# Fitting a helical minibinder to the strands of a YadA family adhesin

A lone tryptophan stands out at this site, on a run of beta strands otherwise rich in leucine, phenylalanine, alanine and glycine. The target was a YadA family autotransporter adhesin from Sutterellaceae, or possibly one domain of it, and the binder was a 79-residue miniprotein. Every structure and outcome described here reflects a model's prediction, and none was measured in a laboratory.

Target sequence: GLDQGITFLGEDGYLTTEVTAGENGAVVKIATTQELKNLLANSGNTGDTGNTGGSTGGSTGGSTGGSTGGTSGGSSGWTPTAAQQAAMNGTFENGINVGASGAVTIAAGEGNQAITIQQNNVNMGGNRIQNVGAPIAATDAANKQYVDSTANSLRSKIHDVDRDLRAGVAMAMAVGNLPQAYMPGKSILAMSAGTYHGQGGFALGLSHATNDRNWVFKGAASVDTRGNFGGTLSAGYQF

Starting binder: DELKEMFLAQAARFMTKAKLLIVLKGNLRDAKAIYRAVKSPNAKEGPREYIGLKEEIIEMLEALTDEEFAQMGKEAAKQ

Co-folded model of the target and the binder:
Amino acid sequence: GLDQGITFLGEDGYLTTEVTAGENGAVVKIATTQELKNLLANSGNTGDTGNTGGSTGGSTGGSTGGSTGGTSGGSSGWTPTAAQQAAMNGTFENGINVGASGAVTIAAGEGNQAITIQQNNVNMGGNRIQNVGAPIAATDAANKQYVDSTANSLRSKIHDVDRDLRAGVAMAMAVGNLPQAYMPGKSILAMSAGTYHGQGGFALGLSHATNDRNWVFKGAASVDTRGNFGGTLSAGYQF
Amino acid sequence: DELKEMFLAQAARFMTKAKLLIVLKGNLRDAKAIYRAVKSPNAKEGPREYIGLKEEIIEMLEALTDEEFAQMGKEAAKQ
């Protein structure tokens, strides 16, 4: 545990630490020393020339005019080494980095698998997000288990619909095959069965031909092997 | 009336009273629609005759309890 508290130390000569009171607690400020600032300002002026003007003594007078004659005609600046350029571009191989644009990258290995956080975007860089809990709120991320469960439920419903439809076709075949009454004034009680793609249907019909045989009616009740039921009525007039 | 009882008894082997009523009342509604659509007085007699038959079957079924209807089906299945 942290029985003794936490101590913050700056690297001698290059970094300082300062603790001040803020609105919501202590604020720790980490700043570069003037020595480090002077070193950085002077490094571009003394490349391979052996110039001793790059003082490490913490001089502040070199901040703007340190080598006015030597650098004013060409580049006023400093040219980074390849390693410095990589650091300035935020190309650290590992760690949490903040780029010049404010983008935060998190990397833990070689290659392009960094996680990039920007104002309106978190780019996972191809990394998987593991151990995501089950979603509850509408804006929660869905994990694979949630999606698979939903897909399996829908697949089961599709199978049920498929079997119900096949049974319905079998039931319709049974109804369509029912005989009807043919003789004037007579009725017929008829039964029929049908099968279609592994499902069955059964129909019970009652048909009547009128005394003058101008009308023939056929009414039917039907069931299928899945417990569905139906009814139909047809009427024919002949002249 | 014997044929109507045979129809109910056979239907009771396969469906409940409630399901059969739904079917029969739908058939009656459709038969009444045919009756209204037929304009010739001579041609209306056929649909009127059929409506009567359906109304009688529905009345017979409604007079039975669910248990009485189910018992009809069990007795019909023995034959």

In the starting model, binder helix 1 lay across the target's Leu189, Leu204 and Leu206. Helix 2 ran from target Phe229 toward Trp215, and helix 3 met Trp215, Phe217 and His208. All target residues discussed here are numbered above 180, and all mutations were in the binder. Each variant was built on the reference, the leading design at that moment, and compared with it.

## 1. Q10L and A43K

Predicted affinity was higher with Q10L and A43K. In helix 1, Gln10 had rested against target Met191 and Leu204, whereas Leu10 sat against Leu189 and Leu204. In helix 3, Lys43 kept the backbone hydrogen bond to Trp215 and added contact with target Tyr237.

Replacing an amide with hydrocarbon plausibly suited the leucine patch, and lysine's long chain can lie along an aromatic ring. Either could have supplied the gain. The variant became the reference.

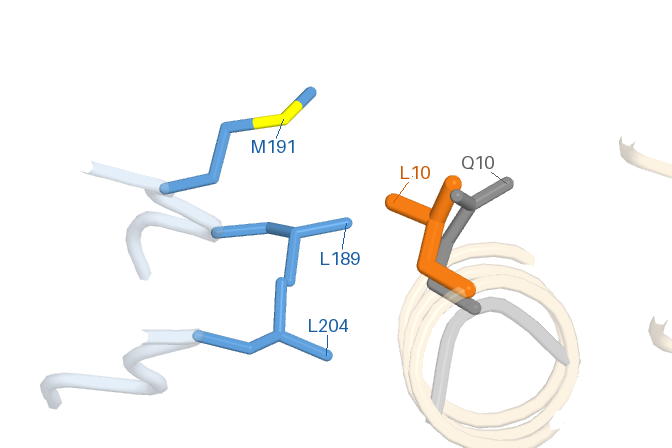
Q10L beside target Leu189, Met191 and Leu204, with the old side chain gray, the new one orange and target residues blue. Throughout, dashed lines are the polar contacts of just the one model drawn; the description keeps to bonds found in a majority of the models.

## 2. L3V and F7V

The pair L3V and F7V was computed to be strongly unfavorable, and the binder could no longer be placed reliably. Leu3 had touched target Ser187, Leu189 and Leu206, while Phe7 spanned Leu189, Leu204 and Leu206. Valine is hydrophobic too, but it is shorter and less comfortable in a helix, so the patch was probably left poorly covered. The reference stood.

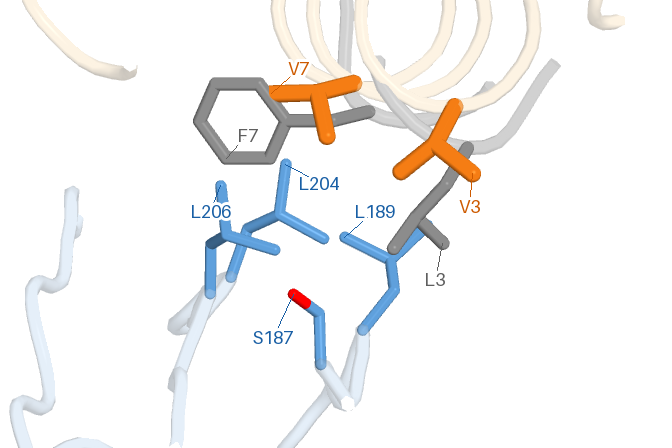
L3V and F7V with target Ser187, Leu189, Leu204 and Leu206.

## 3. V23A and I34Y

With V23A and I34Y in helix 2, predicted affinity was much lower, and both were discarded. Val23 had fitted against target Ala221, Phe229 and Gly231, and Ile34 against Trp215. The variant's position was too uncertain to read new contacts. Alanine may have left a gap over the small target residues, or tyrosine may have crowded the tryptophan.

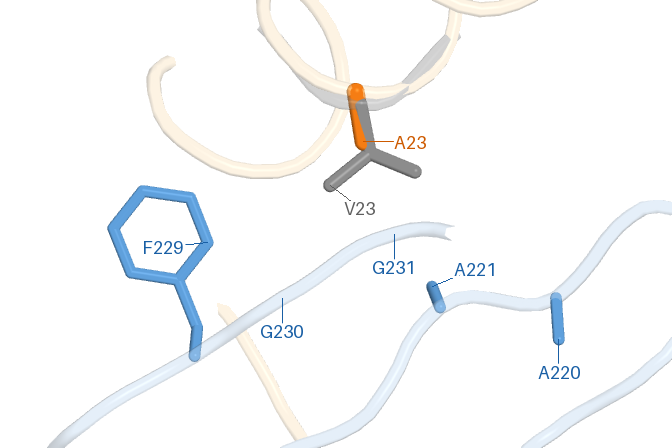
V23A, overlaid on the earlier design's pose, near target Ala221, Phe229 and Gly231.

## 4. F7W and F14Y

F7W with F14Y was computed to be highly unfavorable and gave no dependable binding arrangement. Phe7 had covered the target's leucine patch, and Phe14 had touched Val223. Both replacements added bulk and a polar group to nonpolar contacts. With the valine variant, this hinted that position 7 needed a side chain of about phenylalanine's size, although neither substitution there was tested alone. Both phenylalanines stayed.

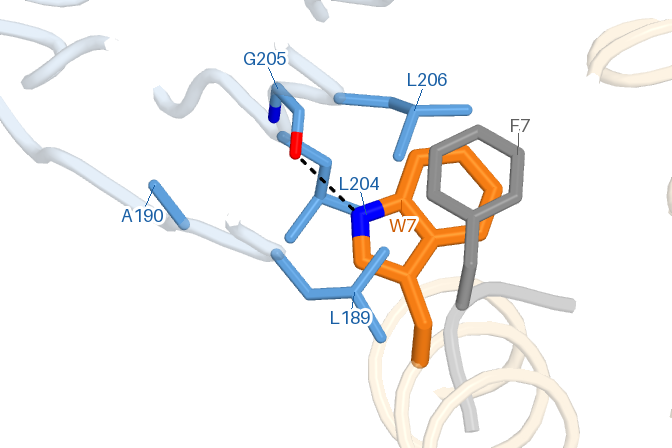
F7W beside target Leu189, Leu204 and Leu206.

## 5. K19G and E49K

Predicted affinity was far lower for K19G plus E49K, which were not kept. Lys19 had lain against target Phe229 and hydrogen-bonded to the backbone of Gly227. Glu49 had bonded to His208 and to both the side chain and backbone of Asn211, while touching Thr210.

The model could not settle on a placement for the variant. Glycine would remove the side chain at 19 and could loosen helix 2, while lysine at 49 could not accept hydrogen bonds as a carboxylate does.

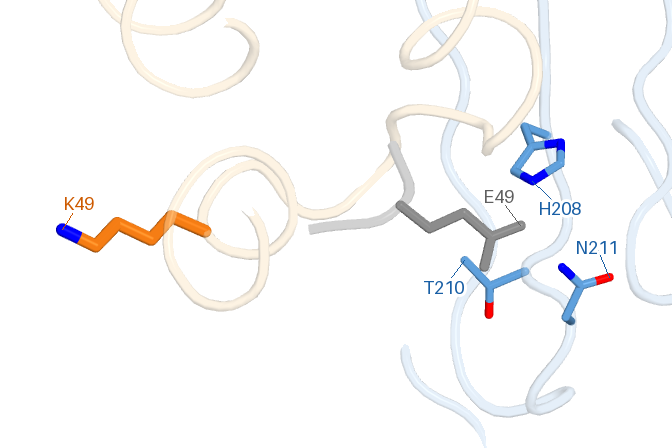
E49K, superimposed on the earlier design's pose, with target His208, Thr210 and Asn211.

## 6. D30F and A31E

D30F and A31E together were computed to be very unfavorable, leaving the docking uncertain and the reference unchanged. Asp30 and Ala31 had only grazed target Leu233, so lost contacts hardly explained the result. A large ring or a new charge may have fitted badly there, or disturbed the binder's own fold.

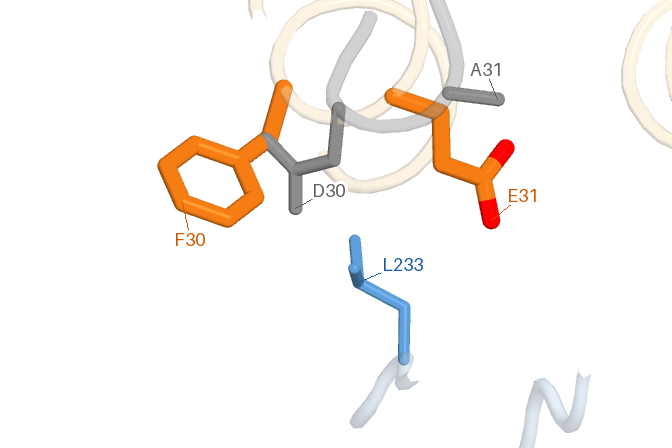
D30F and A31E near target Leu233.

## 7. P47T

On its own, P47T gave much lower predicted affinity and no trustworthy model of the complex. Pro47, in helix 3, had nestled against target Trp215 and Phe217. Proline's ring stacks well on aromatic faces and also constrains the backbone, and threonine probably reproduced neither property. This loss could be assigned to a single position, and proline was retained.

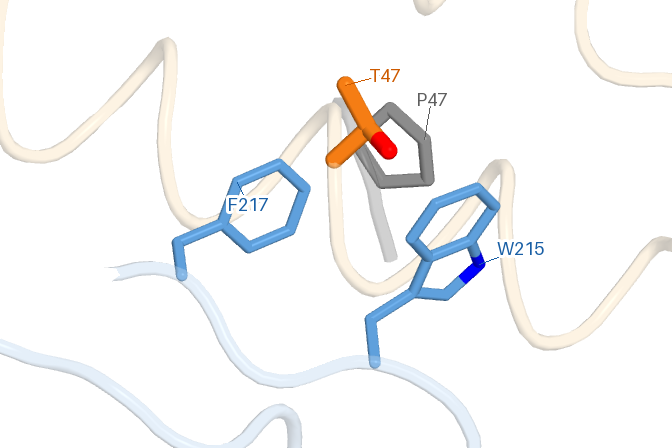
P47T, placed on the earlier design's pose, beside target Trp215 and Phe217.

## 8. K19Q and K54M

The combination of K19Q and K54M was computed to be favorable and became the reference. Gln19 stayed against target Phe229 but gave up the hydrogen bond to Gly227. Position 54 had no consistent target contact as either lysine or methionine. Elsewhere, binder Met15 regained contact with Phe229, and Leu3 lost Ser187.

The Gly227 bond was evidently dispensable here. Comparison with the glycine variant suggested that covering Phe229 mattered more, but the contacts did not show which mutation produced the gain.

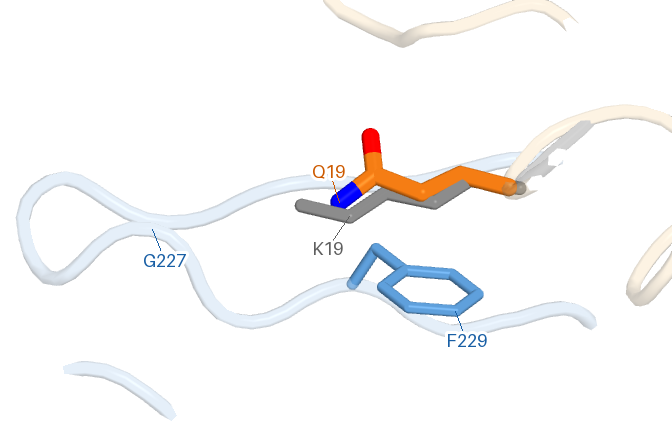
K19Q with target Gly227 and Phe229.

## 9. L10Y and D30P

Predicted affinity was sharply lower with L10Y and D30P, and no reliable placement emerged. In the reference, Leu10 sat among target Leu189, Met191 and Leu204, while Asp30 just brushed Leu233. Tyrosine may have been too large for the space that glutamine and leucine had occupied, and proline within helix 2 could have broken its backbone hydrogen bonding. Neither was carried forward.

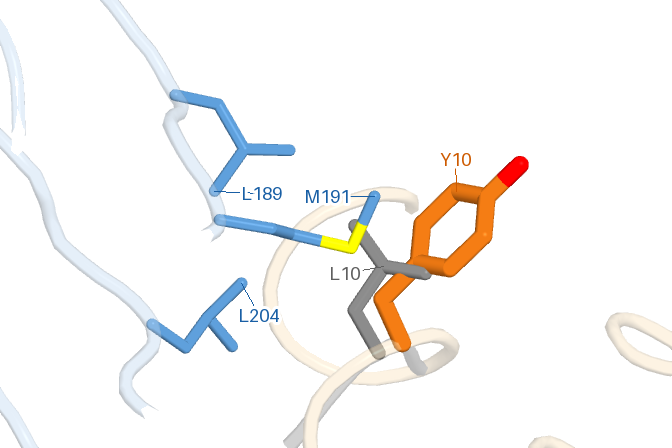
L10Y beside target Leu189, Met191 and Leu204.

## 10. N27D and Y50I

N27D with Y50I was computed to be unfavorable and was set aside. Asp27 preserved the hydrogen bond from position 27 to the backbone of target Thr232, along with the Leu233 contact, and also pressed against Thr232. Tyr50 had bridged Phe217 and Leu233, whereas Ile50 touched Phe217 and His208.

Binder Val23 gained contact with Gly230, but Glu49 lost its packing against His208 and Thr210 and a hydrogen bond to Asn211. The shorter side chain at 50 may have let helix 3 shift, though a charge beside Leu233 could also have been costly.

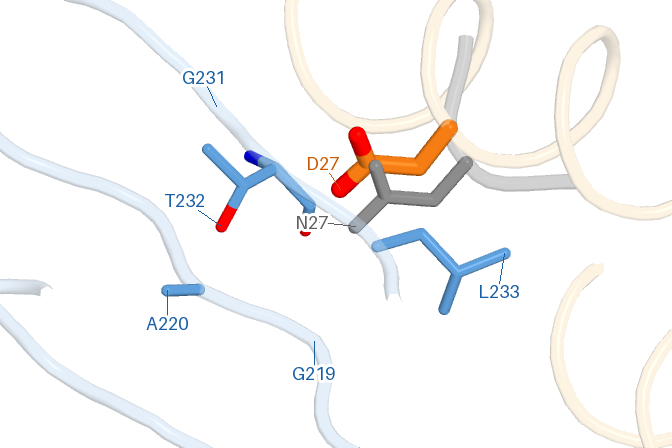
N27D near target Ala220, Thr232 and Leu233.

## 11. N42K

N42K left predicted affinity essentially unchanged. Neither asparagine nor lysine at this helix 3 position engaged the target consistently, which probably explained why the added charge mattered so little. The reference kept Asn42.

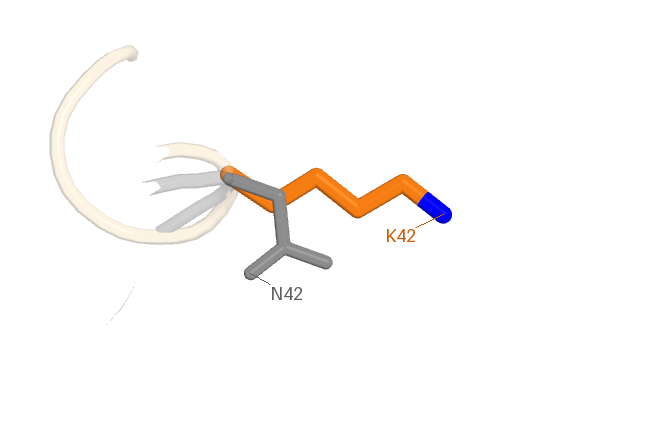
N42K, with no target residue close enough to be drawn.

## 12. L53M

The single mutation L53M gave higher predicted affinity. Leu53 had touched target His208, and Met53 kept that contact while extending to Leu206. Its longer, flexible side chain apparently let helix 3 reach the edge of the leucine patch under helix 1. This variant became the reference.

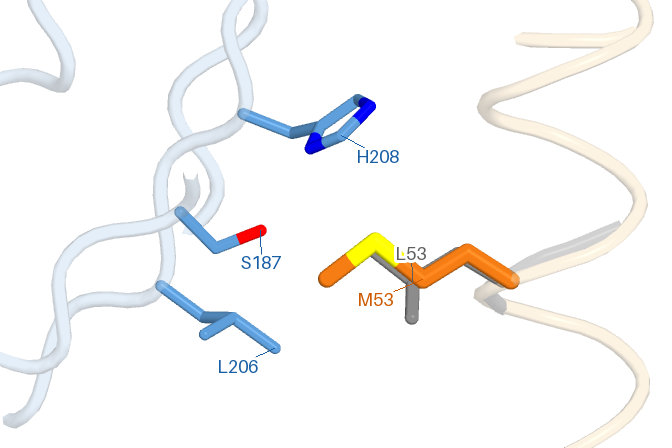
L53M with target Ser187, Leu206 and His208.

## 13. N27T and E49R

N27T and E49R were computed to be strongly unfavorable, with the binder's position left unresolved, and were dropped. Asn27 had hydrogen-bonded to the backbone of target Thr232, which the shorter threonine might not reach. Arginine, like lysine earlier, replaced the carboxylate that had bonded to His208 and Asn211. Both results pointed toward a need for an acceptor at 49, although each involved a second mutation.

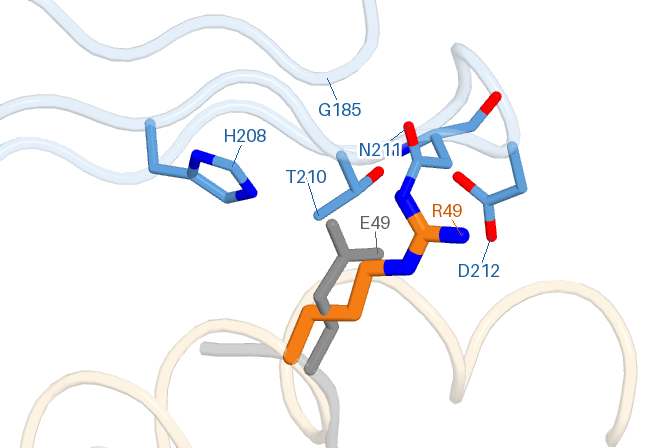
E49R, overlaid on the earlier design's pose, near target His208, Thr210, Asn211 and Asp212.

## 14. E45H and Y50N

For E45H with Y50N, predicted affinity was lower, so the reference stood. Glu45 had made no lasting target contact, whereas His45 formed a hydrogen bond to Asp212. Asn50 still touched Phe217 but lost the tyrosine's contact with Leu233.

In helix 2, Val23 picked up target Gly230, Asp30 met Leu233, and Ile34 traded Trp215 for Ala235. Glu49 again lost its packing against His208 and Thr210. Because both smaller replacements at 50 came with that loss, the tyrosine may have helped seat helix 3.

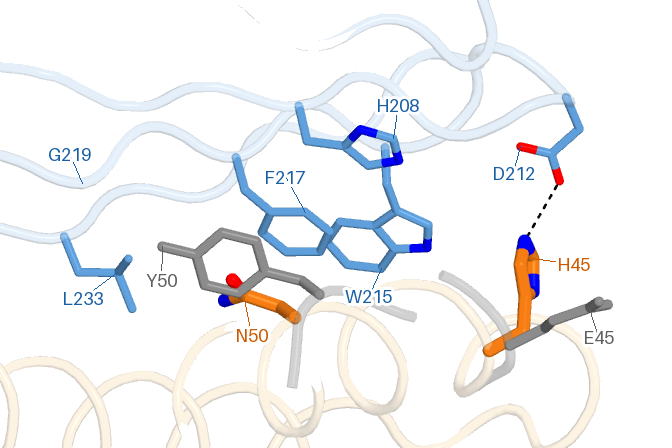
E45H and Y50N with target His208, Asp212, Trp215, Phe217 and Leu233.

## 15. K4P and N27Q

K4P with N27Q was computed to be favorable and was adopted as the reference. Position 4 had no regular target contact before or after. Asn27 had bonded to the backbone of target Thr232, while Gln27 bonded to the backbones of both Ala220 and Thr232 and lay against Leu233. Binder Tyr50 gained contact with His208, and Met15 lost Val223.

An extra methylene seemed to let the amide bridge neighboring strands, a reach that aspartate and threonine also lacked. An effect of proline near the start of helix 1 could not be excluded.

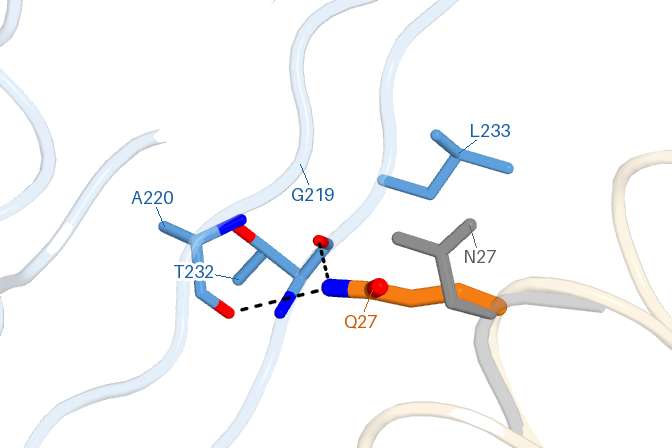
N27Q beside target Ala220, Thr232 and Leu233.

## 16. A11Y

A11Y alone made predicted affinity much lower and was not retained. Ala11 had only skimmed target Leu204. Tyr11 contacted Leu204 and Ala221 and hydrogen-bonded to the Leu204 backbone, but its neighbors lost contacts: Leu3 with Leu189, Phe7 with Leu204, and Phe14 with Val223. The ring probably wedged helix 1 away from the strands, costing more than its own interactions returned.

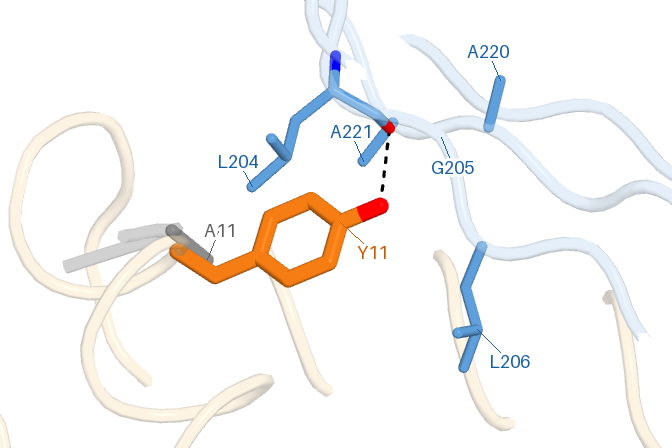
A11Y near target Leu204, Leu206 and Ala221.

## What this target wants from a binder

The best design was variant 15, carrying K4P, Q10L, K19Q, N27Q, A43K, L53M and K54M. Its interface was modelled with confidence, and its predicted affinity was far higher than that of the starting binder.

Final binder: DELPEMFLALAARFMTKAQLLIVLKGQLRDAKAIYRAVKSPNKKEGPREYIGMMEEIIEMLEALTDEEFAQMGKEAAKQ

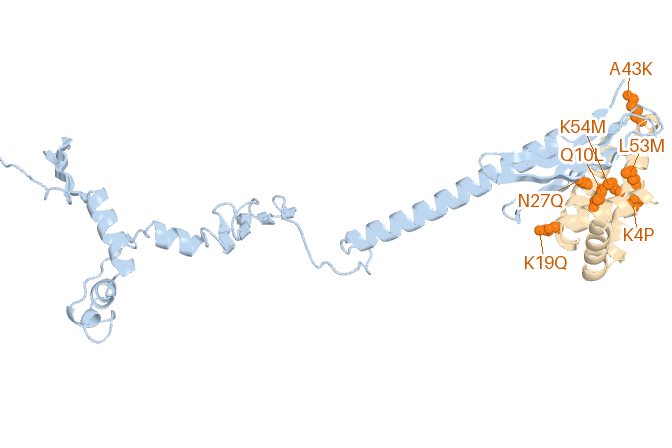
The final complex, with the target pale blue, the binder pale orange and side chains that differ from the start shown as orange spheres.

The predictions favored closely fitted nonpolar side chains over the strands. Binder Leu3, Met6, Phe7 and Leu10 covered the target's leucine patch, and Phe14 met Phe202 and Val223. Met15, Gln19, Ile22 and Val23 surrounded target Phe229. Ile34, Val38 and Pro47 lay against Trp215, with Pro47 and the aromatic Tyr50 covering Phe217. Methionine was preferred to leucine at 53, although the final model showed only its His208 contact.

The favored designs also had well-placed polar groups: a long amide at 27 for the Ala220 and Thr232 backbones, a carboxylate at 49 for His208 and Asn211, and backbone hydrogen bonds from Lys43 to Trp215 and Gly46 to Asp212.

The clearest things to avoid, by these predictions, were a bulky ring at 11 and threonine in place of Pro47. Paired mutations argued less directly against resizing Phe7, shortening Tyr50, putting a positive charge at 49, or placing glycine or proline within helix 2. A new hydrogen bond was not enough to raise predicted affinity when the surrounding packing was lost.